A surface that mixes charge with hydrophobic patches poses a chemical problem: a binder must cover the nonpolar side chains without stripping water from polar groups it cannot pair. The site studied here, on a HEAT repeat domain-containing protein from Paenibacillus, is such a surface and is formed mostly by helices. The binder is a 121-residue nanobody. All structures and outcomes below are computed predictions, and real binding may differ.

Target sequence: MNIMRLEEVIESGDLKVAIRIIEDVGEKLDHTFTPILLSYLATTDSALLRNVIAITLADLGDSEAVLPLIDLLRSPKTKGNRGTLLYALEFFDVSTHVVVLVDLLDDTFEASRQSYQLISTVQDKISEAQKELCRQMIRRKLGDHKNKYKRDFLLESLELFT

Starting nanobody: QVQLVESGGGLVQAGGSLRLSCAASGYLSRFYPMGWFRQAPGKEREGVAAMFSGGTYTLYADSVKGRFTISRDKGKNTVYLQMDSLKPEDTATYYCAAGPVGYDDEYVIHWGQGTQVTVSS

Structure prediction before any mutation:
């Protein structure tokens, strides 16, 4: 399969064939697909396609995927479908993006737990100033929630920054 | 092509245990969530348990919490379902599944053929 074929299949809406091509890219570690994958990662409205692309970018491991994946975590269009994006980021060094990850600790159940896991992988790489900022963000979020389940998880999350 | 192969099903008395296994043949990204679904005769297929890559995050259906444990063999694309304290209502065909959004069968990309679990009263 080649890049033009992937583009044709995505544009025609044949997601099943697109997914097979993208999985083959990941299996073969074909880095020539990274630019087209990043383009469709950013532009697709399909959560399924976006998540398969994110997984494949993690298989490929090119660090240029980090910022596009982080940007998607801030996009309203990914609300409810962020767990796999956070999963993909576990393969990369995300230590410079910890504030974005802390902001997700009161998101959906899946996203909050994946964000917690991801922060724990870089917890030794964040400065005391960043830790204090993150603690302040969590304390602010505690003020926003009365649900005991969310509050308990936010309290647990303070331990990431001690 | 990826093929998910289940094993470990069978007939067991209520209160008993079974361990299901699912192995991928062919390439499957280690980042794909893997999990188990089940379908009893005349019922819709339902999610049972899911595990994300890395093994530190799991989801369970309320009906199986505390009785079933999903696990994954490190370094292999093999996932297990330990089923303890089995009840007759656990009788179903159990399917291994892999897809980029774990617990919802709408996003499952790869299905196994299924293995039968029958729990006698």
């Amino acid at each position: 399969m080649n890049i033009m074929r992937l583009e044709e299949v995505i544009e025609s809406g044949d997601l099943k064939v697109a997914i097979r091509i993208i999985e083959d890219v990941g299996e073969k570690l074909d880095h020539t697909f990274t630019p087209i994958l990043l383009s469709y990662l950013a532009t697709t409205d399909s959560a399924l396609l976006r998540n398969v692309i994110a997984i494949t970018l993690a298989d490929l491991g090119d660090s240029e995927a980090v910022l596009p994946l982080i940007d998607l975590l801030r996009s309203p269009k990914t609300k409810g479908n962020r767990g796999t994006l956070l999963y993909a980021l576990e393969f990369f060094d995300v230590s410079t993006h910890v504030v974005v990850l802390v902001d997700l600790l009161d998101d959906t159940f899946e996203a909050s737990r994946q964000s917690y896991q991801l922060i724990s992988t870089v917890q030794d790489k964040i400065s005391e100033a960043q830790k204090e900022l993150c603690r302040q963000m969590i304390r602010r979020k505690l003020g926003d929630h009365k649900n005991k389940y969310k509050r308990d998880f936010l309290l647990e999350s303070l331990e990431l920054f001690t | 092509q990826v093929q998910l192969v289940e094993s470990g099903g069978g007939l067991v008395q209520a209160g008993g245990s079974l361990r299901l296994s699912c192995a991928a043949s062919g390439y499957l990204s280690r980042f794909y969530p893997m999990g188990w679904f089940r379908q009893a005769p005349g019922k819709e297929r339902e999610g049972v348990a899911a595990m994300f890559s890395g093994g530190t995050y799991t989801l369970y259906a309320d009906s199986v919490k505390g009785r079933f444990t999903i696990s994954r063999d490190k370094g292999k694309n093999t996932v297990y379902l330990q089923m303890d304290s089995l009840k007759p209502e656990d009788t179903a065909t159990y399917y291994c599944a892999a897809g980029p959004v774990g617990y919802d069968d709408e996003y499952v990309i790869h299905w196994g053929q299924g293995t039968q679990v029958t729990v006698s009263s």

Residues are numbered sequentially along each chain, not by an antibody scheme. All mutations are in the binder, and each mutant is made from and compared with the running best. Initially that is the starting nanobody, which the model cannot place reliably on the target.

Mutant 1 carries L59I in CDR2, where the leucine has no assignable contacts. The prediction is essentially unchanged, and the mutation is not kept. Moving the branch point of this aliphatic side chain leaves the binder's placement uncertain.

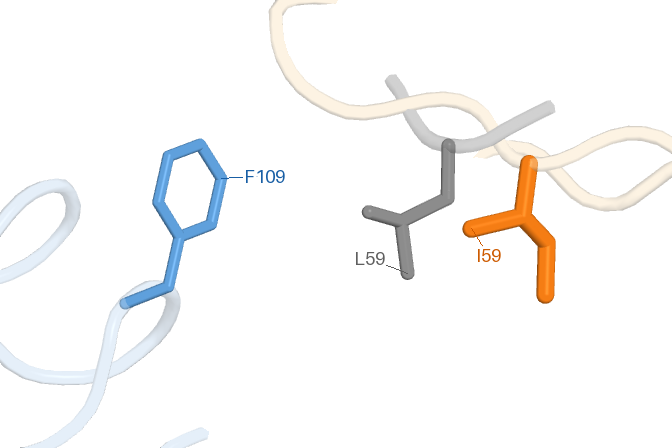
L59I is shown near target F109, with the old side chain gray, the new one orange and target residues blue. Each close-up shows one of several predicted models, with close polar atoms joined by dashes; the text follows the consensus of the predictions, so the two can differ.

Mutant 2 combines Y27H, F31W and Y32K, replacing three CDR1 aromatics whose partners are undefined. It is less likely to bind, by the model. It also lacks a reliable pose, so the effects of changing ring size and adding charge cannot be told apart.

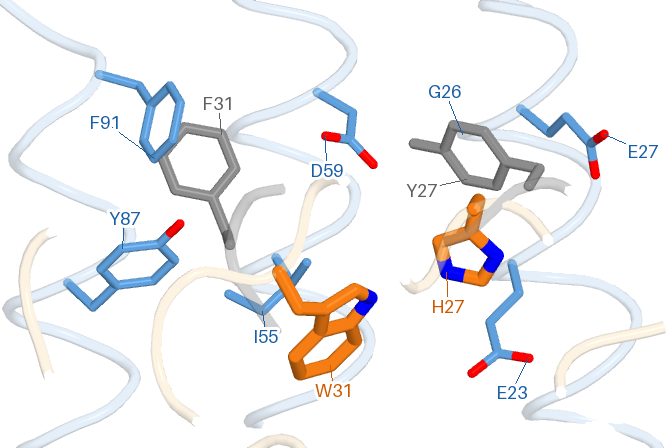
F31W and Y27H are shown with target E23, G26, E27, I55, D59, Y87 and F91.

Mutant 3 changes one of those residues alone, with Y32F. The mutation is expected to hurt. No contacts can be assigned, but since only the hydroxyl is removed, that group may be useful here.

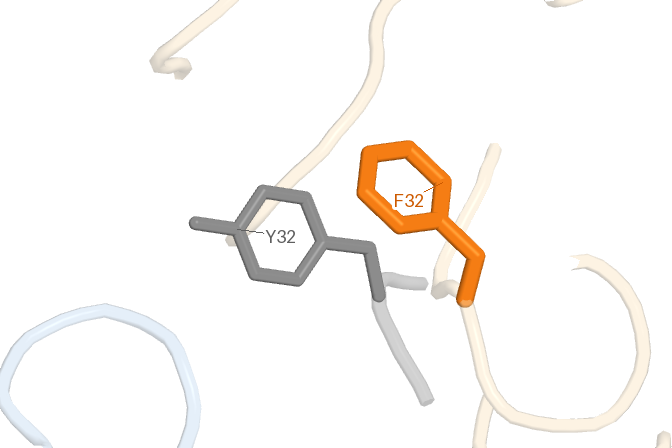
Y32F is shown with the old binder laid onto the new pose and no target residue close enough to draw.

In mutant 4, Y32D exchanges the same tyrosine for a short acid. This design comes out behind in the prediction, again without a settled placement. Phenylalanine keeps the ring and aspartate offers polarity, so the position may need both together.

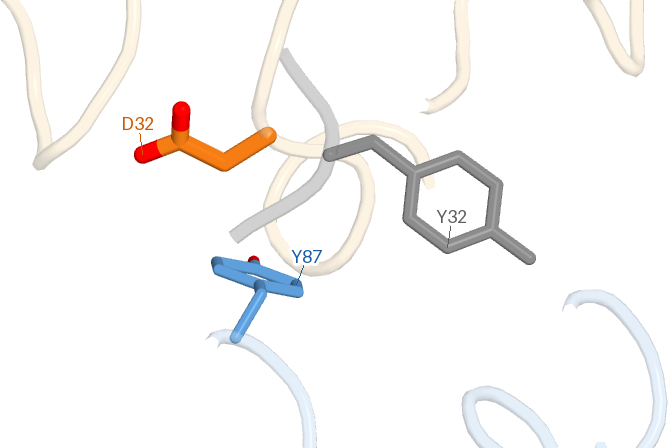
Y32D is shown near target Y87, with the old binder laid onto the new pose.

Mutant 5 changes a residue in each CDR, none with known contacts, through Y32L, F52R and I109Y. A weaker binder is expected, and its pose is unresolved. The result agrees with a preference for Y32, although either other mutation could be responsible.

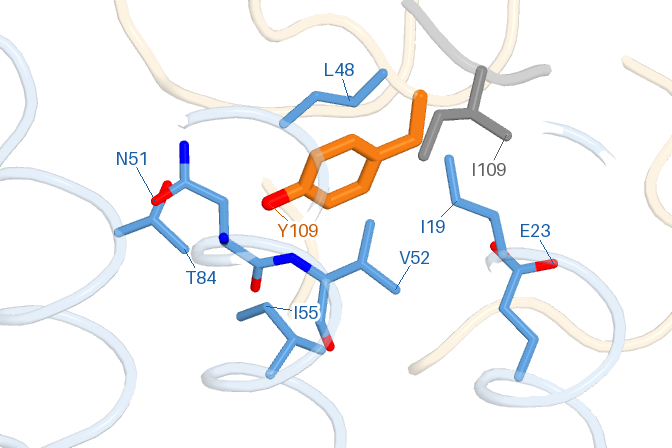
I109Y is shown with target I19, E23, L48, N51, V52, I55 and T84.

Mutant 6 introduces P100F in CDR3, at a proline with no established partner. It is more likely to bind, by the model, and becomes the running best. The binder now has a credible pose, yet F100 only grazes target T84. The benefit may come from releasing proline's constraint on the loop backbone.

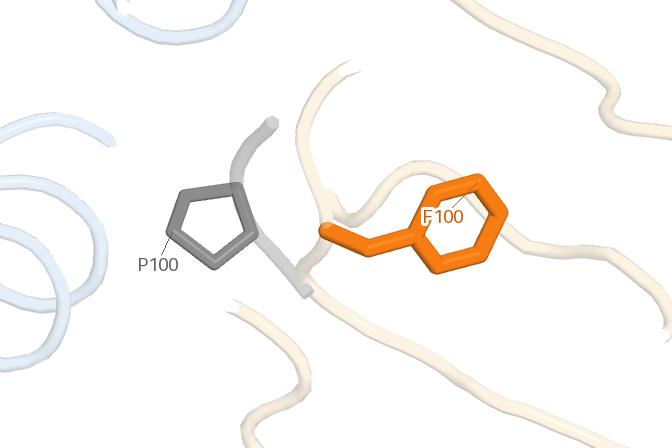
P100F is shown with the old binder laid onto the new pose and no target residue near enough to draw.

Mutant 7 follows with F100V, replacing the ring that grazes target T84. It comes out far ahead in the prediction and takes over as the running best. V100 touches T84 just as lightly, and binder S53 stops packing against target Y87, so contacts do not explain the gain. A compact, β-branched side chain may support the shape of CDR3 better than proline or a bulky ring.

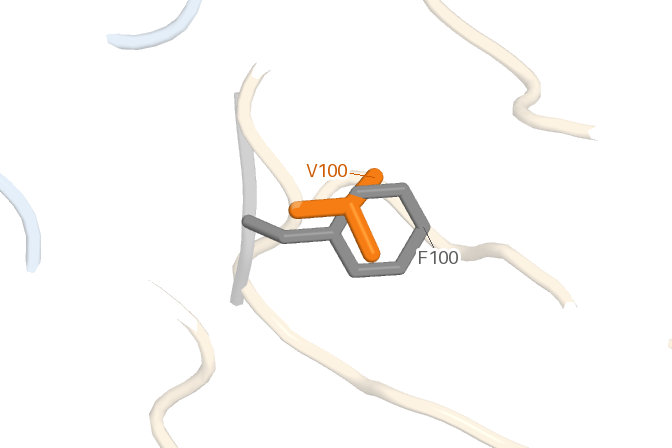
F100V is shown with no target residue within drawing range.

Mutant 8 combines Y57F, D104R and I109L. Beforehand, Y57 in CDR2 rests against target R113, D104 in CDR3 has no persistent partner, and I109 packs against target I19, L48 and V52. The mutant is expected to be a much weaker binder. Even so, F57 spreads across target F109, E110, R113 and Q114, and R104 hydrogen-bonds to target N81 and the G80 backbone. Binder S53 gains a hydrogen bond to target Q114, while L109 keeps the isoleucine's partners. These contacts do not account for the loss, and no single mutation can be blamed.

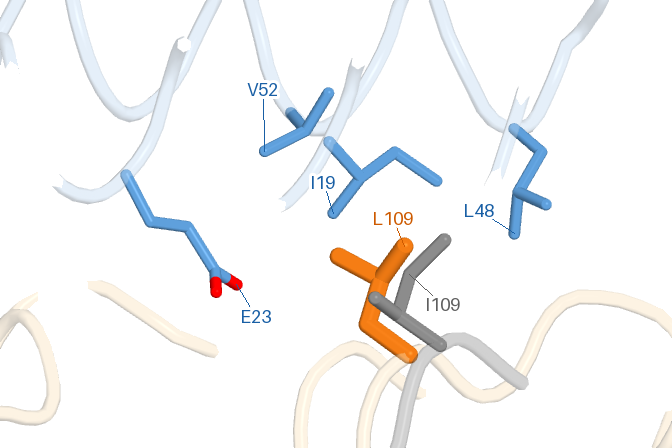
I109L is shown with target I19, E23, L48 and V52.

Mutant 9 carries T56S, Y107L and I109L. T56 in CDR2 brushes target Q117, Y107 in CDR3 lies against target A47 and N81, and I109 covers the aliphatic patch of I19, L48 and V52. By the model, binding becomes far less likely, and the pose is no longer reliable. I109L recurs in two large losses, hinting that isoleucine's shape matters, but removing the Y107 ring or the T56 methyl could also contribute.

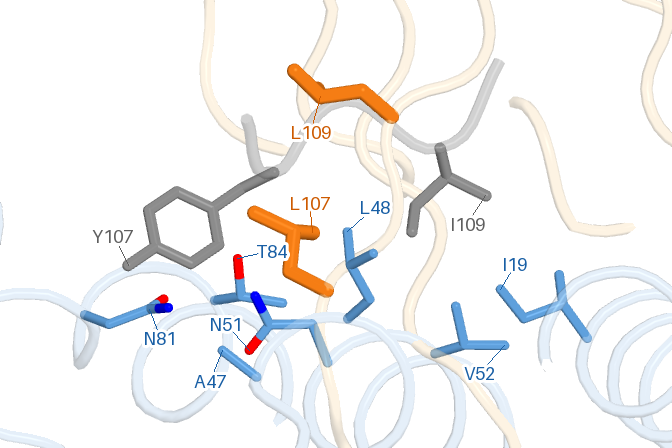
I109L and Y107L are laid onto the earlier design's pose, with target I19, A47, L48, N51, V52, N81 and T84.

In mutant 10, V108A shortens a CDR3 residue that makes only marginal contact with target L48. This is expected to hurt severely, and the model can no longer place the binder with confidence. So light a contact hardly explains the loss. Valine may instead brace the loop, holding its neighbors Y107 and I109 against the target.

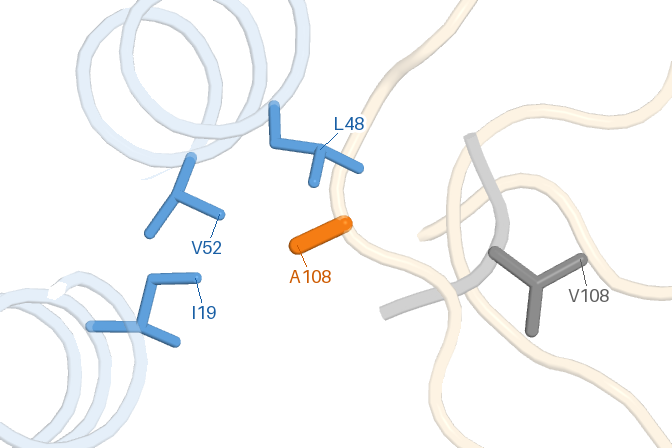
V108A is laid onto the earlier design's pose, with target I19, L48 and V52.

Mutant 11 carries V100Q, at the valine that skims target T84. It falls far behind in the prediction and has no dependable pose. Glutamine is longer, more flexible and polar. Taken with the proline and phenylalanine results, this suggests that position 100 suits a small, branched hydrophobic residue, probably for the loop's own packing.

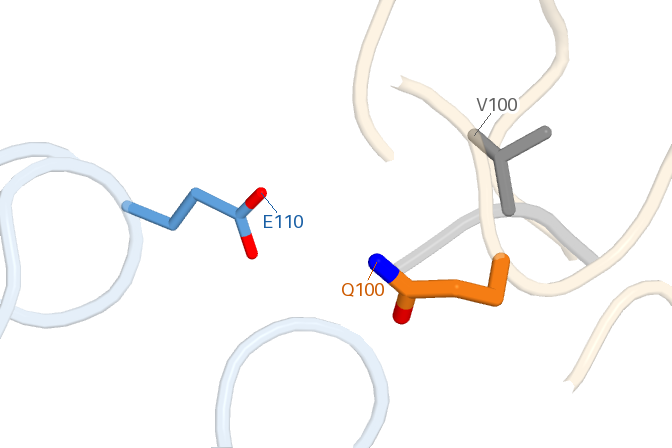
V100Q is laid onto the earlier design's pose, near target E110.

Mutant 12 brings together F52P, Y57F and D104R. In the running best, F52 in CDR2 packs against target E110 and Q114, Y57 meets target R113, and D104 has no stable contact. The combination is expected to be a stronger binder, and all three mutations are carried forward. P52 keeps the E110 contact and makes a backbone hydrogen bond to Q114. F57 covers target F109, E110, R113 and Q114, R104 hydrogen-bonds to the target G80 backbone, and binder S53 loses a hydrogen bond to target E90.

Without its hydroxyl, the ring at 57 may settle more easily against the helix, and arginine reaches farther than aspartate. Both mutations also occur in mutant 8, however, so the reversal points to adding F52P, retaining I109, or both. No mutation earns the credit alone.

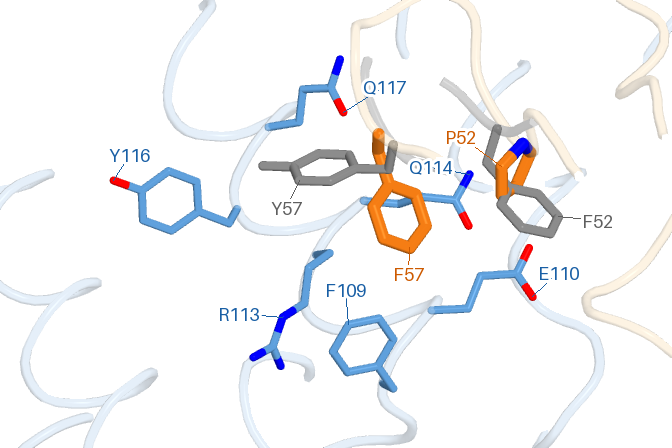
Y57F and F52P are shown with target F109, E110, R113, Q114, Y116 and Q117.

Mutant 13 places G102L in CDR3, where the glycine backbone hydrogen-bonds to target E110. The prediction puts it well behind the running best. The hydrogen bond disappears, and L102 only brushes E110. Binder P52 trades target E110 for Y87, and binder I109 loses target I19. Glycine probably permits a close approach or a backbone conformation that leucine cannot match, with consequences across the interface.

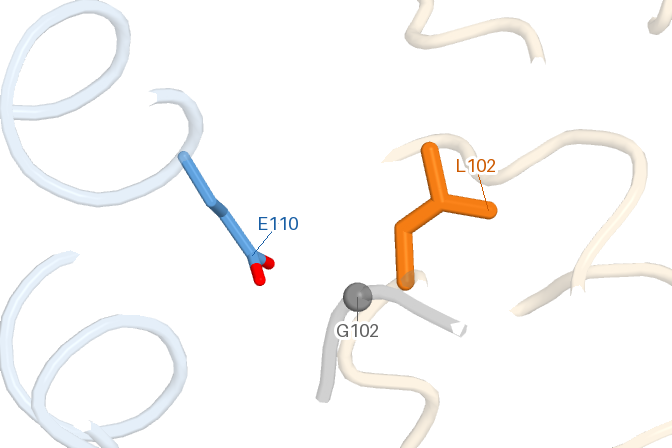
G102L is shown beside target E110.

Mutant 14 carries T56N, at a threonine in slight contact with target Q117. It is about as likely to bind, by the model, and is not retained. N56 touches Q117 just as faintly, consistent with a peripheral position where either small polar residue serves.

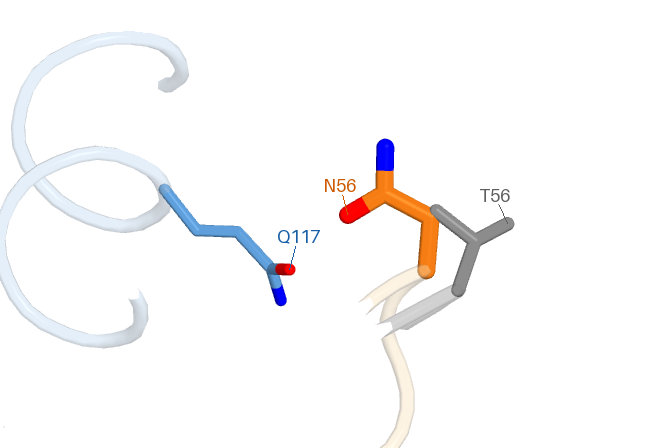
T56N is shown beside target Q117.

In mutant 15, P33I replaces a CDR1 proline that packs against target Y87. The two designs come out level in the prediction, so proline stays. I33 lightly touches target T84 and E110, while binder R30 gains target F91 and binder F31 gains target I55 and Y87. Meanwhile, binder P52, R104 and Y107 lose their contacts with target E110, G80 and N81, respectively. The gains in CDR1 appear to offset the losses in the other loops.

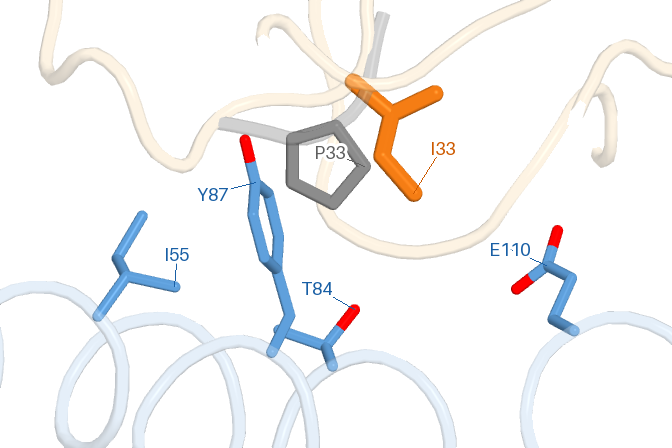
P33I is shown with target I55, T84, Y87 and E110.

Mutant 16 makes R104Q, at the arginine that hydrogen-bonds to the target G80 backbone. This is expected neither to help nor to hurt, and the running best stands. Q104 forms a hydrogen bond to the same backbone, suggesting that a positive charge is unnecessary here.

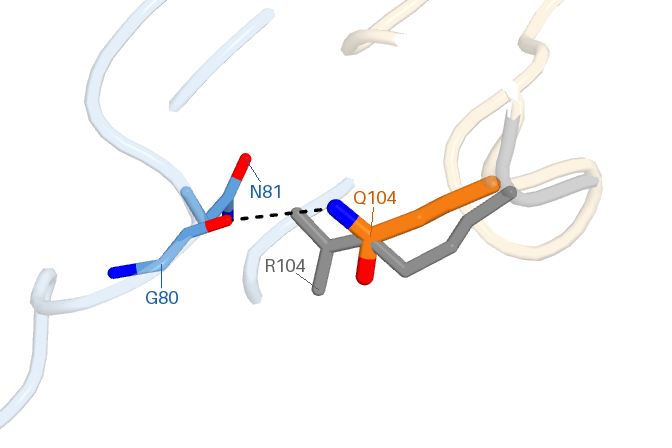
R104Q is shown with target G80 and N81.

Mutant 17 combines R30N, Y107M and I109N. The R30 backbone in CDR1 hydrogen-bonds to target Y87, Y107 packs against target A47 and N81, and I109 sits on target I19, L48 and V52. A far weaker binder is expected, with no trustworthy pose. Burying an amide against aliphatic side chains is a plausible cost, as is losing the tyrosine's flat surface, but the effects are not separated.

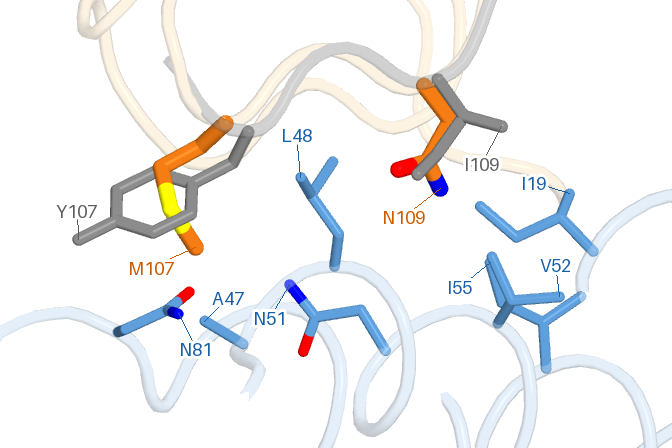
I109N and Y107M are laid onto the earlier design's pose, with target I19, A47, L48, N51, V52, I55 and N81.

Mutant 18 carries R30K, F31M and R104K. R30 and R104 supply the hydrogen bonds to target Y87 and G80, and F31 packs against target A58, D59 and F91. The mutant is much less likely to bind, by the model. K30 merely grazes Y87, and K104 has no lasting contact. M31 keeps the phenylalanine's partners and adds a backbone hydrogen bond to Y87. Lysine may not reproduce arginine's hydrogen-bonding geometry, and methionine may pack less well than a ring, though neither idea is tested alone.

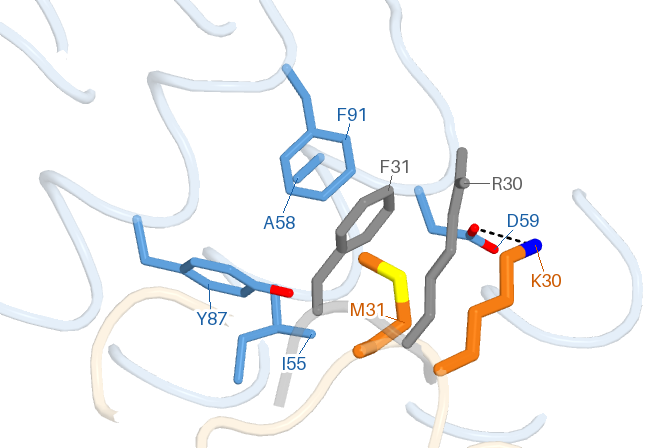
F31M and R30K are shown with target I55, A58, D59, Y87 and F91.

The best design overall is mutant 12, which differs from the start by F52P, Y57F, P100V and D104R. It comes out far ahead of the start in the prediction, and its interface is modelled with confidence.

Final nanobody: QVQLVESGGGLVQAGGSLRLSCAASGYLSRFYPMGWFRQAPGKEREGVAAMPSGGTFTLYADSVKGRFTISRDKGKNTVYLQMDSLKPEDTATYYCAAGVVGYRDEYVIHWGQGTQVTVSS

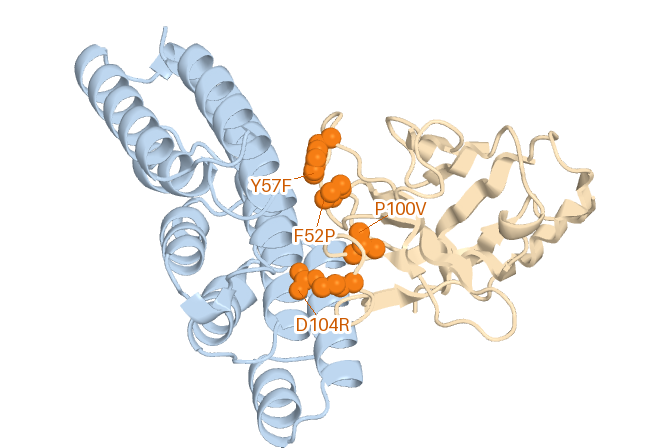
The final complex is shown with the target pale blue, the binder pale orange and side chains that differ from the start as orange spheres.

For this target, the predictions favor a CDR3 with valine at 100 and 108, apparently for loop shape, and glycine at 102 to bring the backbone to target E110. They favor I109 on target I19, L48 and V52, and Y107 against target A47 and N81, although these two are changed only in combinations. At 104, either arginine or glutamine can hydrogen-bond to the target G80 backbone.

In CDR1 they favor tyrosine at 32, which in the final complex packs against target I55 and E23 and hydrogen-bonds to E23. Binder H110 also hydrogen-bonds to E23, and binder Y27 and S29 do so to target D59, while binder R30, F31 and P33 engage target Y87 and F91 between them. In CDR2, the favored combination sets P52 and F57 against the target helix running from F109 to Q114. Positions 33 and 56 tolerate the alternatives tried. The changes to avoid, by the model, are a bulky residue at 102, a smaller one at 108, proline or a long polar side chain at 100, and loss of the tyrosine at 32.